# A minibinder for the MGS-like domain of carbamoyl phosphate synthase

The target is the MGS-like domain of the carbamoyl phosphate synthase large chain from Beutenbergia cavernae.

Target sequence: GGLPTSGRVFVSVADRDKRSIVFPVARLVELGFEILATTGTADVLRRYGIDSRVVRKASDGRGPDGELTVVDLITAGEIDMVVNTPNGQGARADGYDIRTATTAADKPIVTTTQQFAAAVLGIEAIRRGPFAVASLQEHDAARAAR

Starting binder: ETFAESMKRQVKENHDNLLKDQRDFLQDLIKETEQAVAAGDKATAGDLADQIYFLFKVFFKRNQ

Predicted complex (target, then binder):
């Protein structure tokens, strides 16, 4: 499906990408999205003052009190967009399950930090509507003419 | 006073109102801005300056 304009975004990225997601995640939070993350990503976001809800990896299974995994949440339609960058060469088991579930749920999945930045720009443009997009184009042209 | 000098001063003046990783992140972006200006890449410098301004606002809002 298309880009969401509200809802929940799951973020789980490789260590080398964790600093790169701070800006686009901050923009999503300012738009009112709820951020869900695995523990490692959530810990990094917390160091930058960004709140997120920690969710369980598929490989960890459901919790002792029935806490759902991220794959369970994706399958249930509770996640509107997934940001998941690879941890190295090739697919990891958790990353494969997340991407497979997201595709089956017909939700957008972002696999690079560049795609994430572009997706956030797109979401912002959709939220502003067609007239706001034209105004931005007029503003950029005025700046260039100066 | 250049943009970079102004932003470095703002990070220093707000040291206790920013988390360590927030300060480090802003300083890295400020350094990248200086490099873009030195290379004559005004588009990149402008984009970075916009990011710095936005992140100052968000970090202060979240730290309050």
């Amino acid at each position: 499906g298309g880009l969401p304009t509200s809802g929940r975004v799951f973020v789980s990225v490789a260590d080398r990408d964790k600093r790169s997601i701070v800006f686009p995640v901050a923009r999503l939070v300012e738009l009112g999205f709820e951020i869900l993350a695995t523990t490692g990503t959530a810990d990094v976001l917390r160091r930058y003052g960004i709140d997120s809800r920690v969710v369980r990896k598929a490989s960890d299974g459901r919790g002792p009190d029935g806490e759902l995994t991220v794959v369970d949440l994706i399958t249930a339609g509770e996640i509107d967009m997934v940001v998941n960058t690879p941890n190295g060469q090739g697919a990891r088991a958790d990353g494969y399950d997340i991407r497979t579930a997201t595709t089956a749920a017909d939700k957008p999945i972002v696999t690079t930090t560049q795609q994430f930045a572009a997706a956030v720009l797109g979401i912002e443009a959709i939220r502003r509507g067609p007239f706001a997009v034209a105004s931005l184009q007029e503003h950029d042209a005025a700046r260039a003419a100066r | 006073e250049t943009f970079a000098e102004s932003m470095k001063r703002q990070v220093k003046e707000n040291h206790d109102n920013l988390l360590k990783d927030q300060r480090d992140f802003l300083q890295d972006l400020i350094k990248e801005t200086e490099q873009a200006v030195a290379a004559g890449d005004k588009a990149t410098a402008g984009d970075l300056a916009d990011q710095i301004y936005f992140l100052f606002k968000v970090f202060f809002k979240r730290n309050q």

All structures and binding outcomes here are computed predictions, so experiments might tell a different story.

## Binder helix 2 and the end of helix 3

Problem: The first candidate changes Q to I at position 22 of the binder, in helix 2. The starting design has no reliable placement on the target, so the glutamine's partners are unknown. Does this mutation damage binding?

Solution: It does; predicted binding suffers. The placement remains uncertain, so no contact explains the cost of trading a polar amide for a branched hydrocarbon. The start remains the running best.

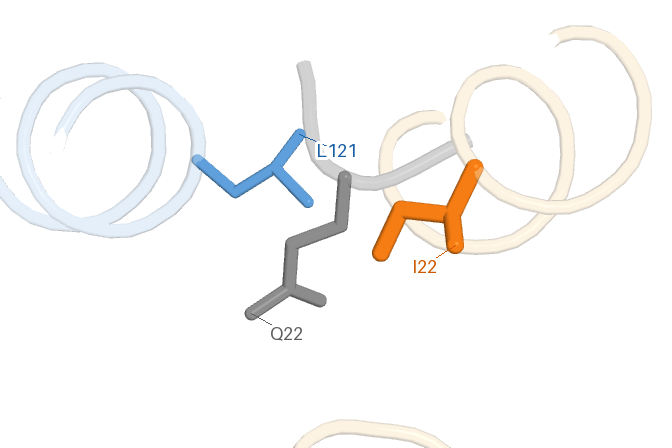
Q to I at position 22 near target L121, with the old binder laid onto the new pose; close-ups show the old side chain in gray, the new one in orange and target residues in blue. In every panel, a dashed line is a polar contact in that particular model; only those that persist from model to model count as bonds in the text.

Problem: Binder F25, also in helix 2, has no dependable contacts in the starting design. Is F to D at position 25 positive, negative, or null for affinity?

Solution: Negative, the prediction says, and F25 stays. This candidate has no trustworthy pose either, though the position may prefer a nonpolar side chain to a charge.

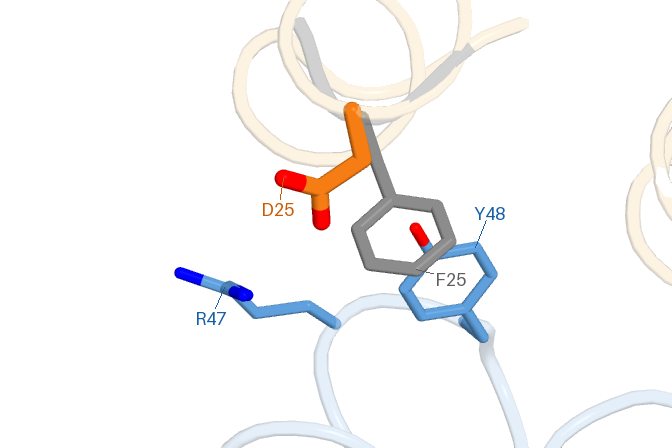
F to D at position 25, with target R47 and Y48 and the old binder superimposed on the new pose.

Problem: Binder K61 lies near the end of helix 3, its partners unresolved. Should K to R at position 61 be avoided?

Solution: Not necessarily; it is predicted to be about neutral. Both side chains are long and positive, which may make them interchangeable here. The binding geometry is still unclear, and K61 stays.

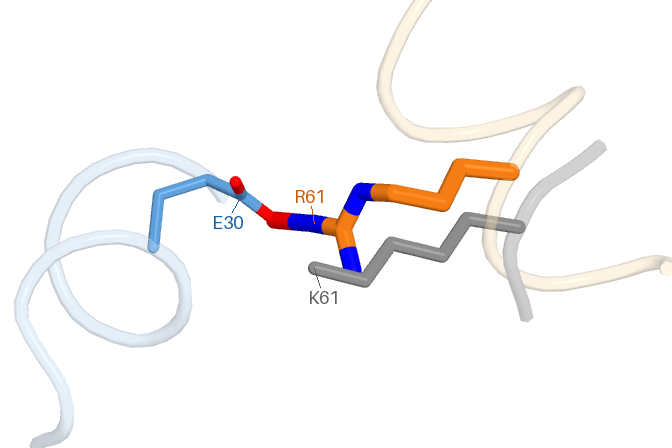
K to R at position 61, with target E30.

Problem: The neighboring binder residue, R62, also has no contacts that can be assigned. In your opinion, does R to H at position 62 push affinity up or down?

Solution: Neither direction, it seems from the model. Histidine is shorter and mostly uncharged, but without a settled pose the result says little about what this position needs. The start is still the running best.

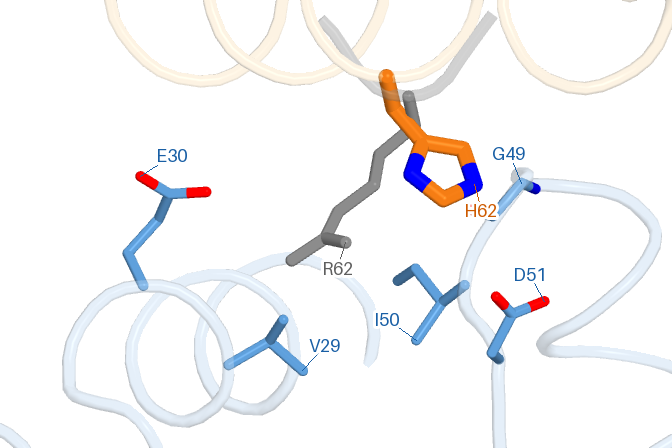
R to H at position 62, with target V29, E30, G49, I50 and D51.

## The nonpolar face of binder helix 3

Problem: Binder V58 is a small, branched residue in helix 3 with no established partners. Does V to F at position 58 harm binding to the target?

Solution: It doesn't; predicted binding improves greatly. The binder now takes a well-defined pose, with F58 against target A26, V29, E30 and I50. The large ring probably covers this mostly nonpolar patch in a way that valine cannot. This candidate becomes the running best.

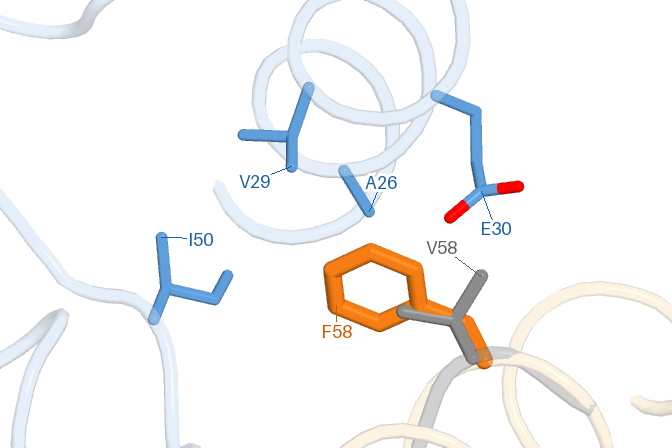
V to F at position 58, with target A26, V29, E30 and I50.

Problem: In the running best, binder F59 rests on target V22 and Y48. How would you rate F to V at position 59 for affinity: positive, negative, or null?

Solution: Strongly negative, by prediction. The binder can no longer be placed reliably. Valine is likely too short to reach across V22 and Y48 of the target, and F59 is retained.

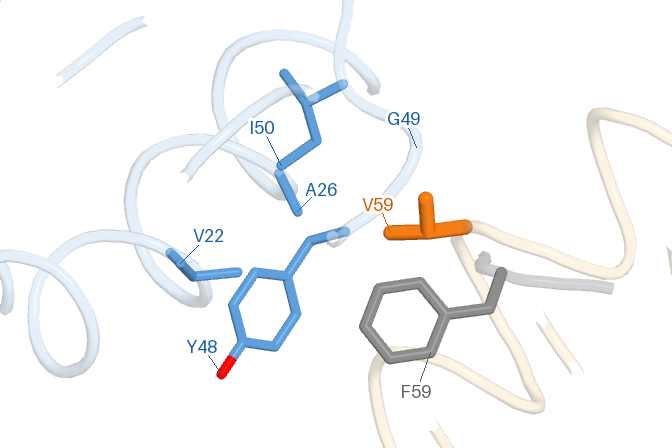
F to V at position 59, with target V22, A26, Y48, G49 and I50.

Problem: Binder F58 lies against target A26, V29, E30 and I50. Should F to L at position 58 be avoided?

Solution: Yes, computed binding drops sharply, and the pose becomes uncertain. Leucine is hydrophobic too, so the patch seems to call for the size and flat shape of a ring as well. F58 stays.

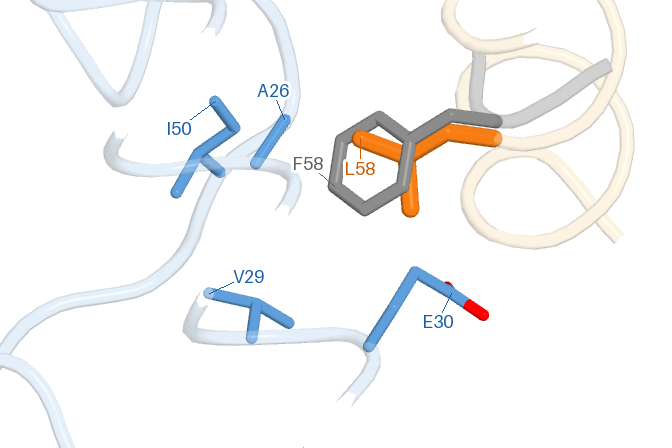
F to L at position 58, with target A26, V29, E30 and I50.

Problem: Binder L55, a helical turn from position 58, contacts target F23. Would you expect L to Y at position 55 to move affinity up or down?

Solution: Far down, in the model, and no dependable pose remains. Tyrosine may be too bulky for this space, or it may bury its hydroxyl without a partner. The running best keeps L55.

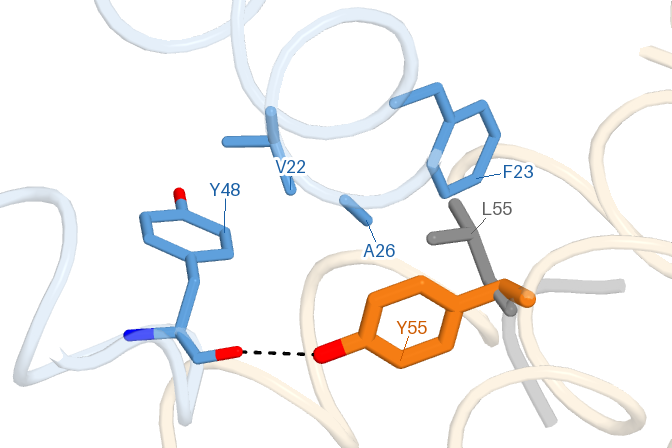
L to Y at position 55, with target V22, F23, A26 and Y48.

## Binder helix 2 beside target R19

Problem: Binder D28 forms a salt bridge with target R19. Does D to N at position 28 damage binding?

Solution: It doesn't; predicted binding is about stable. Asparagine has a similar shape but no charge, and it only grazes the arginine. The salt bridge apparently adds little, perhaps because water competes for both charges. D28 is left in place.

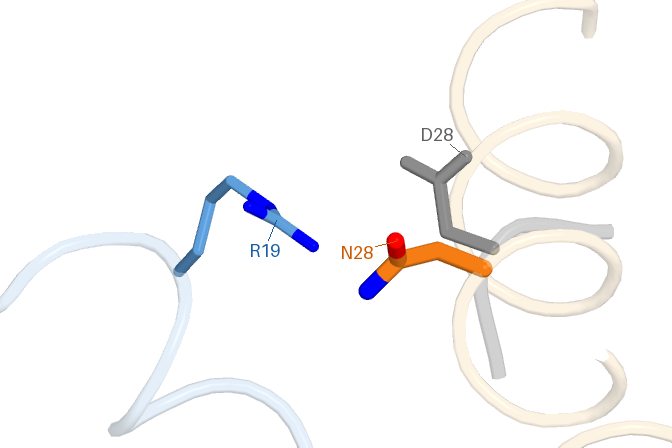
D to N at position 28, with target R19.

Problem: Binder F25 now sits against target R19, V22 and Y48. Is F to L at position 25 positive, negative, or null for affinity?

Solution: Positive, according to the prediction. Leucine meets the same target residues, and binder D24 gains a backbone hydrogen bond to target R19. A smaller nonpolar side chain may preserve the packing while letting the arginine settle against the helix. The mutation joins F58 in the running best.

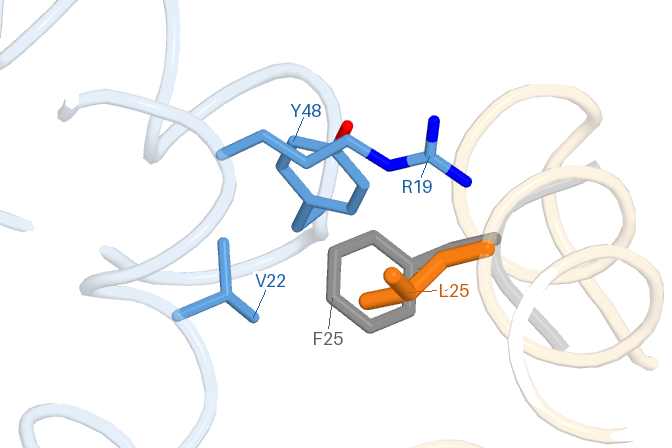
F to L at position 25, with target R19, V22 and Y48.

## Across binder helices 2 and 3

Problem: Binder D47, toward the start of helix 3, makes no lasting contact with the target. Should D to M at position 47 be avoided?

Solution: No, it boosts predicted binding. Methionine has no consistent target partner either, so the contacts do not explain the gain. It generally suits a helix better than aspartate does and might steady the binder's fold. M47 is carried forward with L25 and F58.

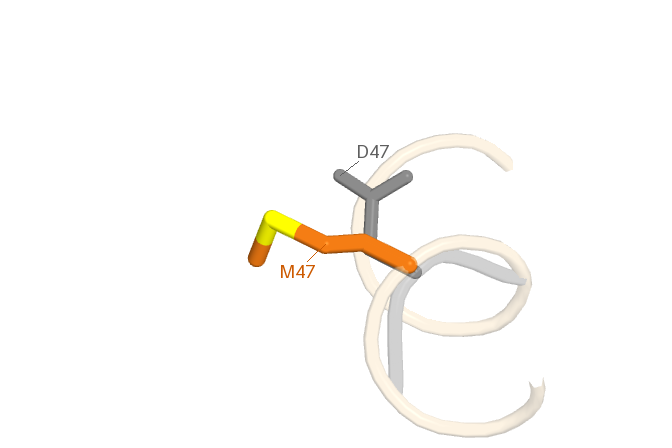
D to M at position 47, with no target residue near enough to be drawn.

Problem: With L25 and M47 in place, binder F58 still covers target A26, V29, E30 and I50. Which way do you think F to V at position 58, a return to the starting residue, pushes affinity?

Solution: Down, as modelled. Valine reaches only target E30, and binder F59 loses its packing against target V22 and Y48. This suggests that the ring at position 58 also helps seat its neighbor. The running best is unchanged.

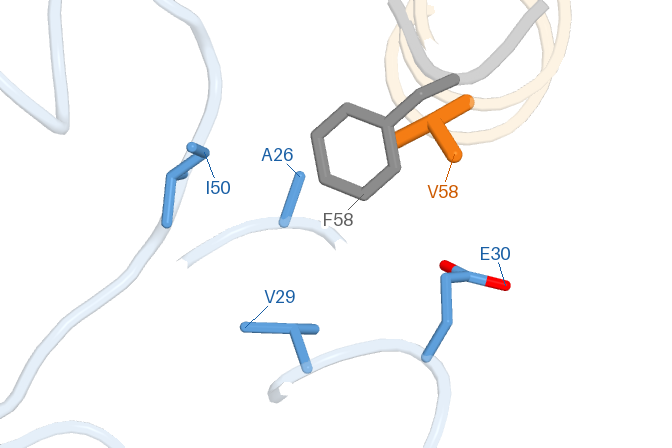
F to V at position 58, with target A26, V29, E30 and I50.

Problem: Binder D21, in helix 2, lies against target R47 and Y48 and forms a salt bridge with that arginine. Does D to A at position 21 hurt binding?

Solution: It does; predicted binding suffers badly. Alanine still touches both residues, but the salt bridge is gone. Binder D24 loses its hydrogen bond to target R19, binder D28 its packing against that same arginine, and binder F59 its contact with target V22. A new contact between binder L18 and target Y48 does not compensate. The charge pair probably helps align the wider interface, and D21 stays.

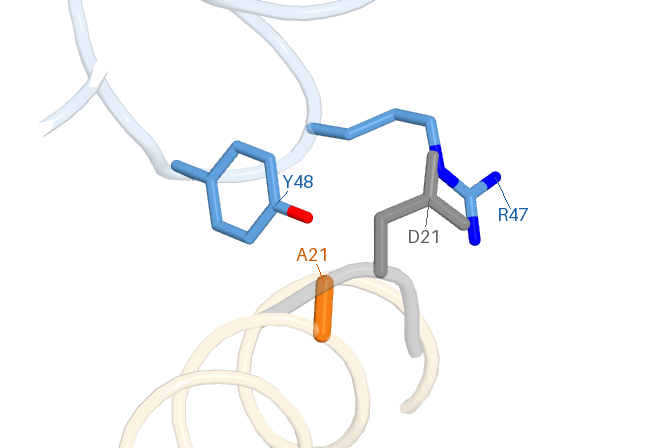
D to A at position 21, with target R47 and Y48.

Problem: The ring of binder F58 meets target A26, V29, E30 and I50. Would you rate F to Y at position 58, which adds a hydroxyl, as positive, negative, or null for affinity?

Solution: Negative is the computed answer. Tyrosine keeps the same partners, but binder R62 loses its hydrogen bond to the backbone of target G49. Accommodating the hydroxyl may shift the end of helix 3. Phenylalanine is retained.

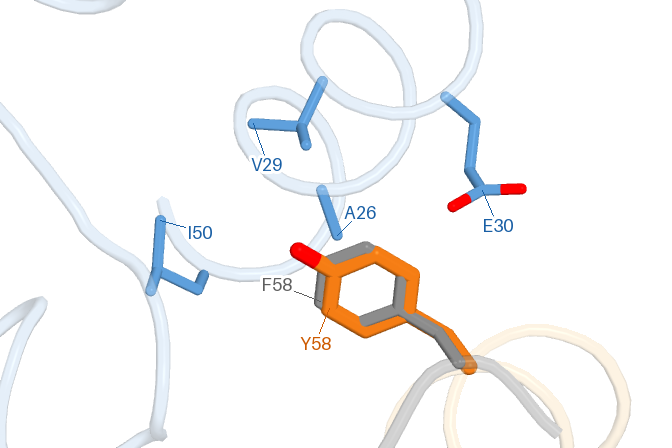
F to Y at position 58, with target A26, V29, E30 and I50.

Problem: Binder L25 nestles among target R19, V22 and Y48. Should L to R at position 25 be avoided?

Solution: Yes, binding is expected to drop. The new arginine still contacts target Y48 but brings a positive charge close to target R19, which loses its hydrogen bond with binder D24 and its packing with binder D28. Repulsion is a likely contributor. Since aspartate also fares poorly here in the starting design, the position seems to prefer a nonpolar side chain to either charge. L25 stays.

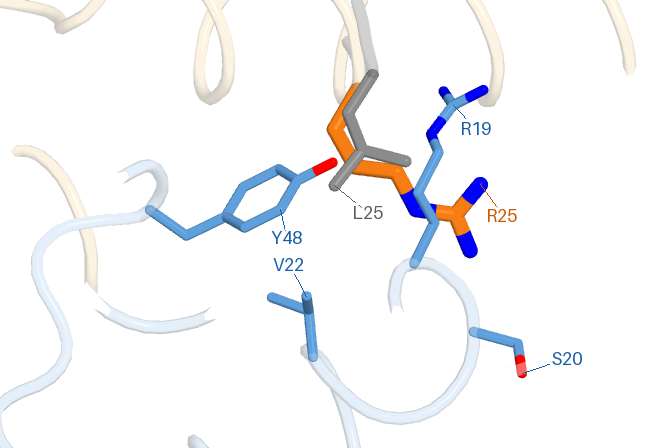
L to R at position 25, with target R19, S20, V22 and Y48.

Problem: Binder F58 presents a hydrocarbon surface to target A26, V29, E30 and I50. In your view, does F to N at position 58 send affinity up or down?

Solution: Steeply down, the model predicts. Asparagine only brushes target A26 and E30, and is probably both too small and too polar for the patch. The running best keeps F58.

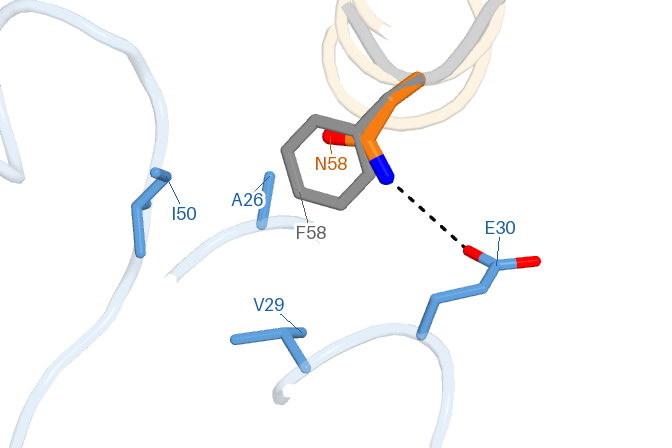
F to N at position 58, with target A26, V29, E30 and I50.

Problem: Binder F54, in helix 3, leans on target F23, A26, R27 and E30. Does F to K at position 54 damage binding?

Solution: It doesn't; modelled binding is roughly stable. Lysine keeps contact with target F23 and R27, despite sharing the arginine's positive charge. Its long hydrocarbon stem may replace enough of the ring's packing, though the contacts do not fully explain the tolerance. F54 remains.

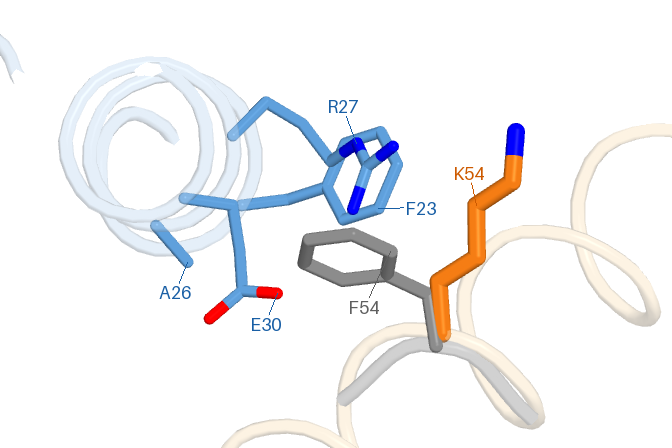
F to K at position 54, with target F23, A26, R27 and E30.

## The whole interface

The best design overall combines V to F at position 58, F to L at position 25 and D to M at position 47. It is predicted to bind far better than the start, with a confidently modelled interface.

Final binder: ETFAESMKRQVKENHDNLLKDQRDLLQDLIKETEQAVAAGDKATAGMLADQIYFLFKFFFKRNQ

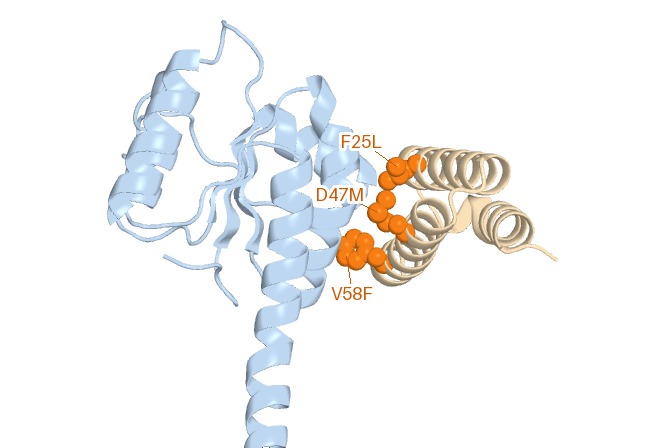
The final complex, with the target in pale blue, the binder in pale orange and the side chains that differ from the start as orange spheres.

The predictions favor a closely fitted nonpolar face on binder helix 3. Phenylalanine at position 58 covers target A26, V29, E30 and I50, phenylalanine at 59 spans target V22 and Y48, and leucine at 55 meets target F23. On helix 2 they favor leucine at 25, against target R19, V22 and Y48, and aspartate at 21, paired with target R47. Methionine is preferred to aspartate at binder position 47, apparently for an indirect reason.

Around this core, binder Q22 and R62 form hydrogen bonds to the backbone of target Y48 and G49, respectively. Binder D24 bonds to target R19, binder K61 pairs with target E30, and binder Q51 touches target F23. Binder positions 28 and 54 tolerate asparagine and lysine, respectively. The neutral results at 61 and 62 say less, because they come from candidates without a reliable pose.

The predictions argue against removing the negative charge at binder position 21, putting isoleucine at 22, placing either charge at 25, enlarging 55 to tyrosine or shrinking 59 to valine. At position 58, they favor the plain aromatic ring of phenylalanine over valine, leucine, asparagine and even tyrosine.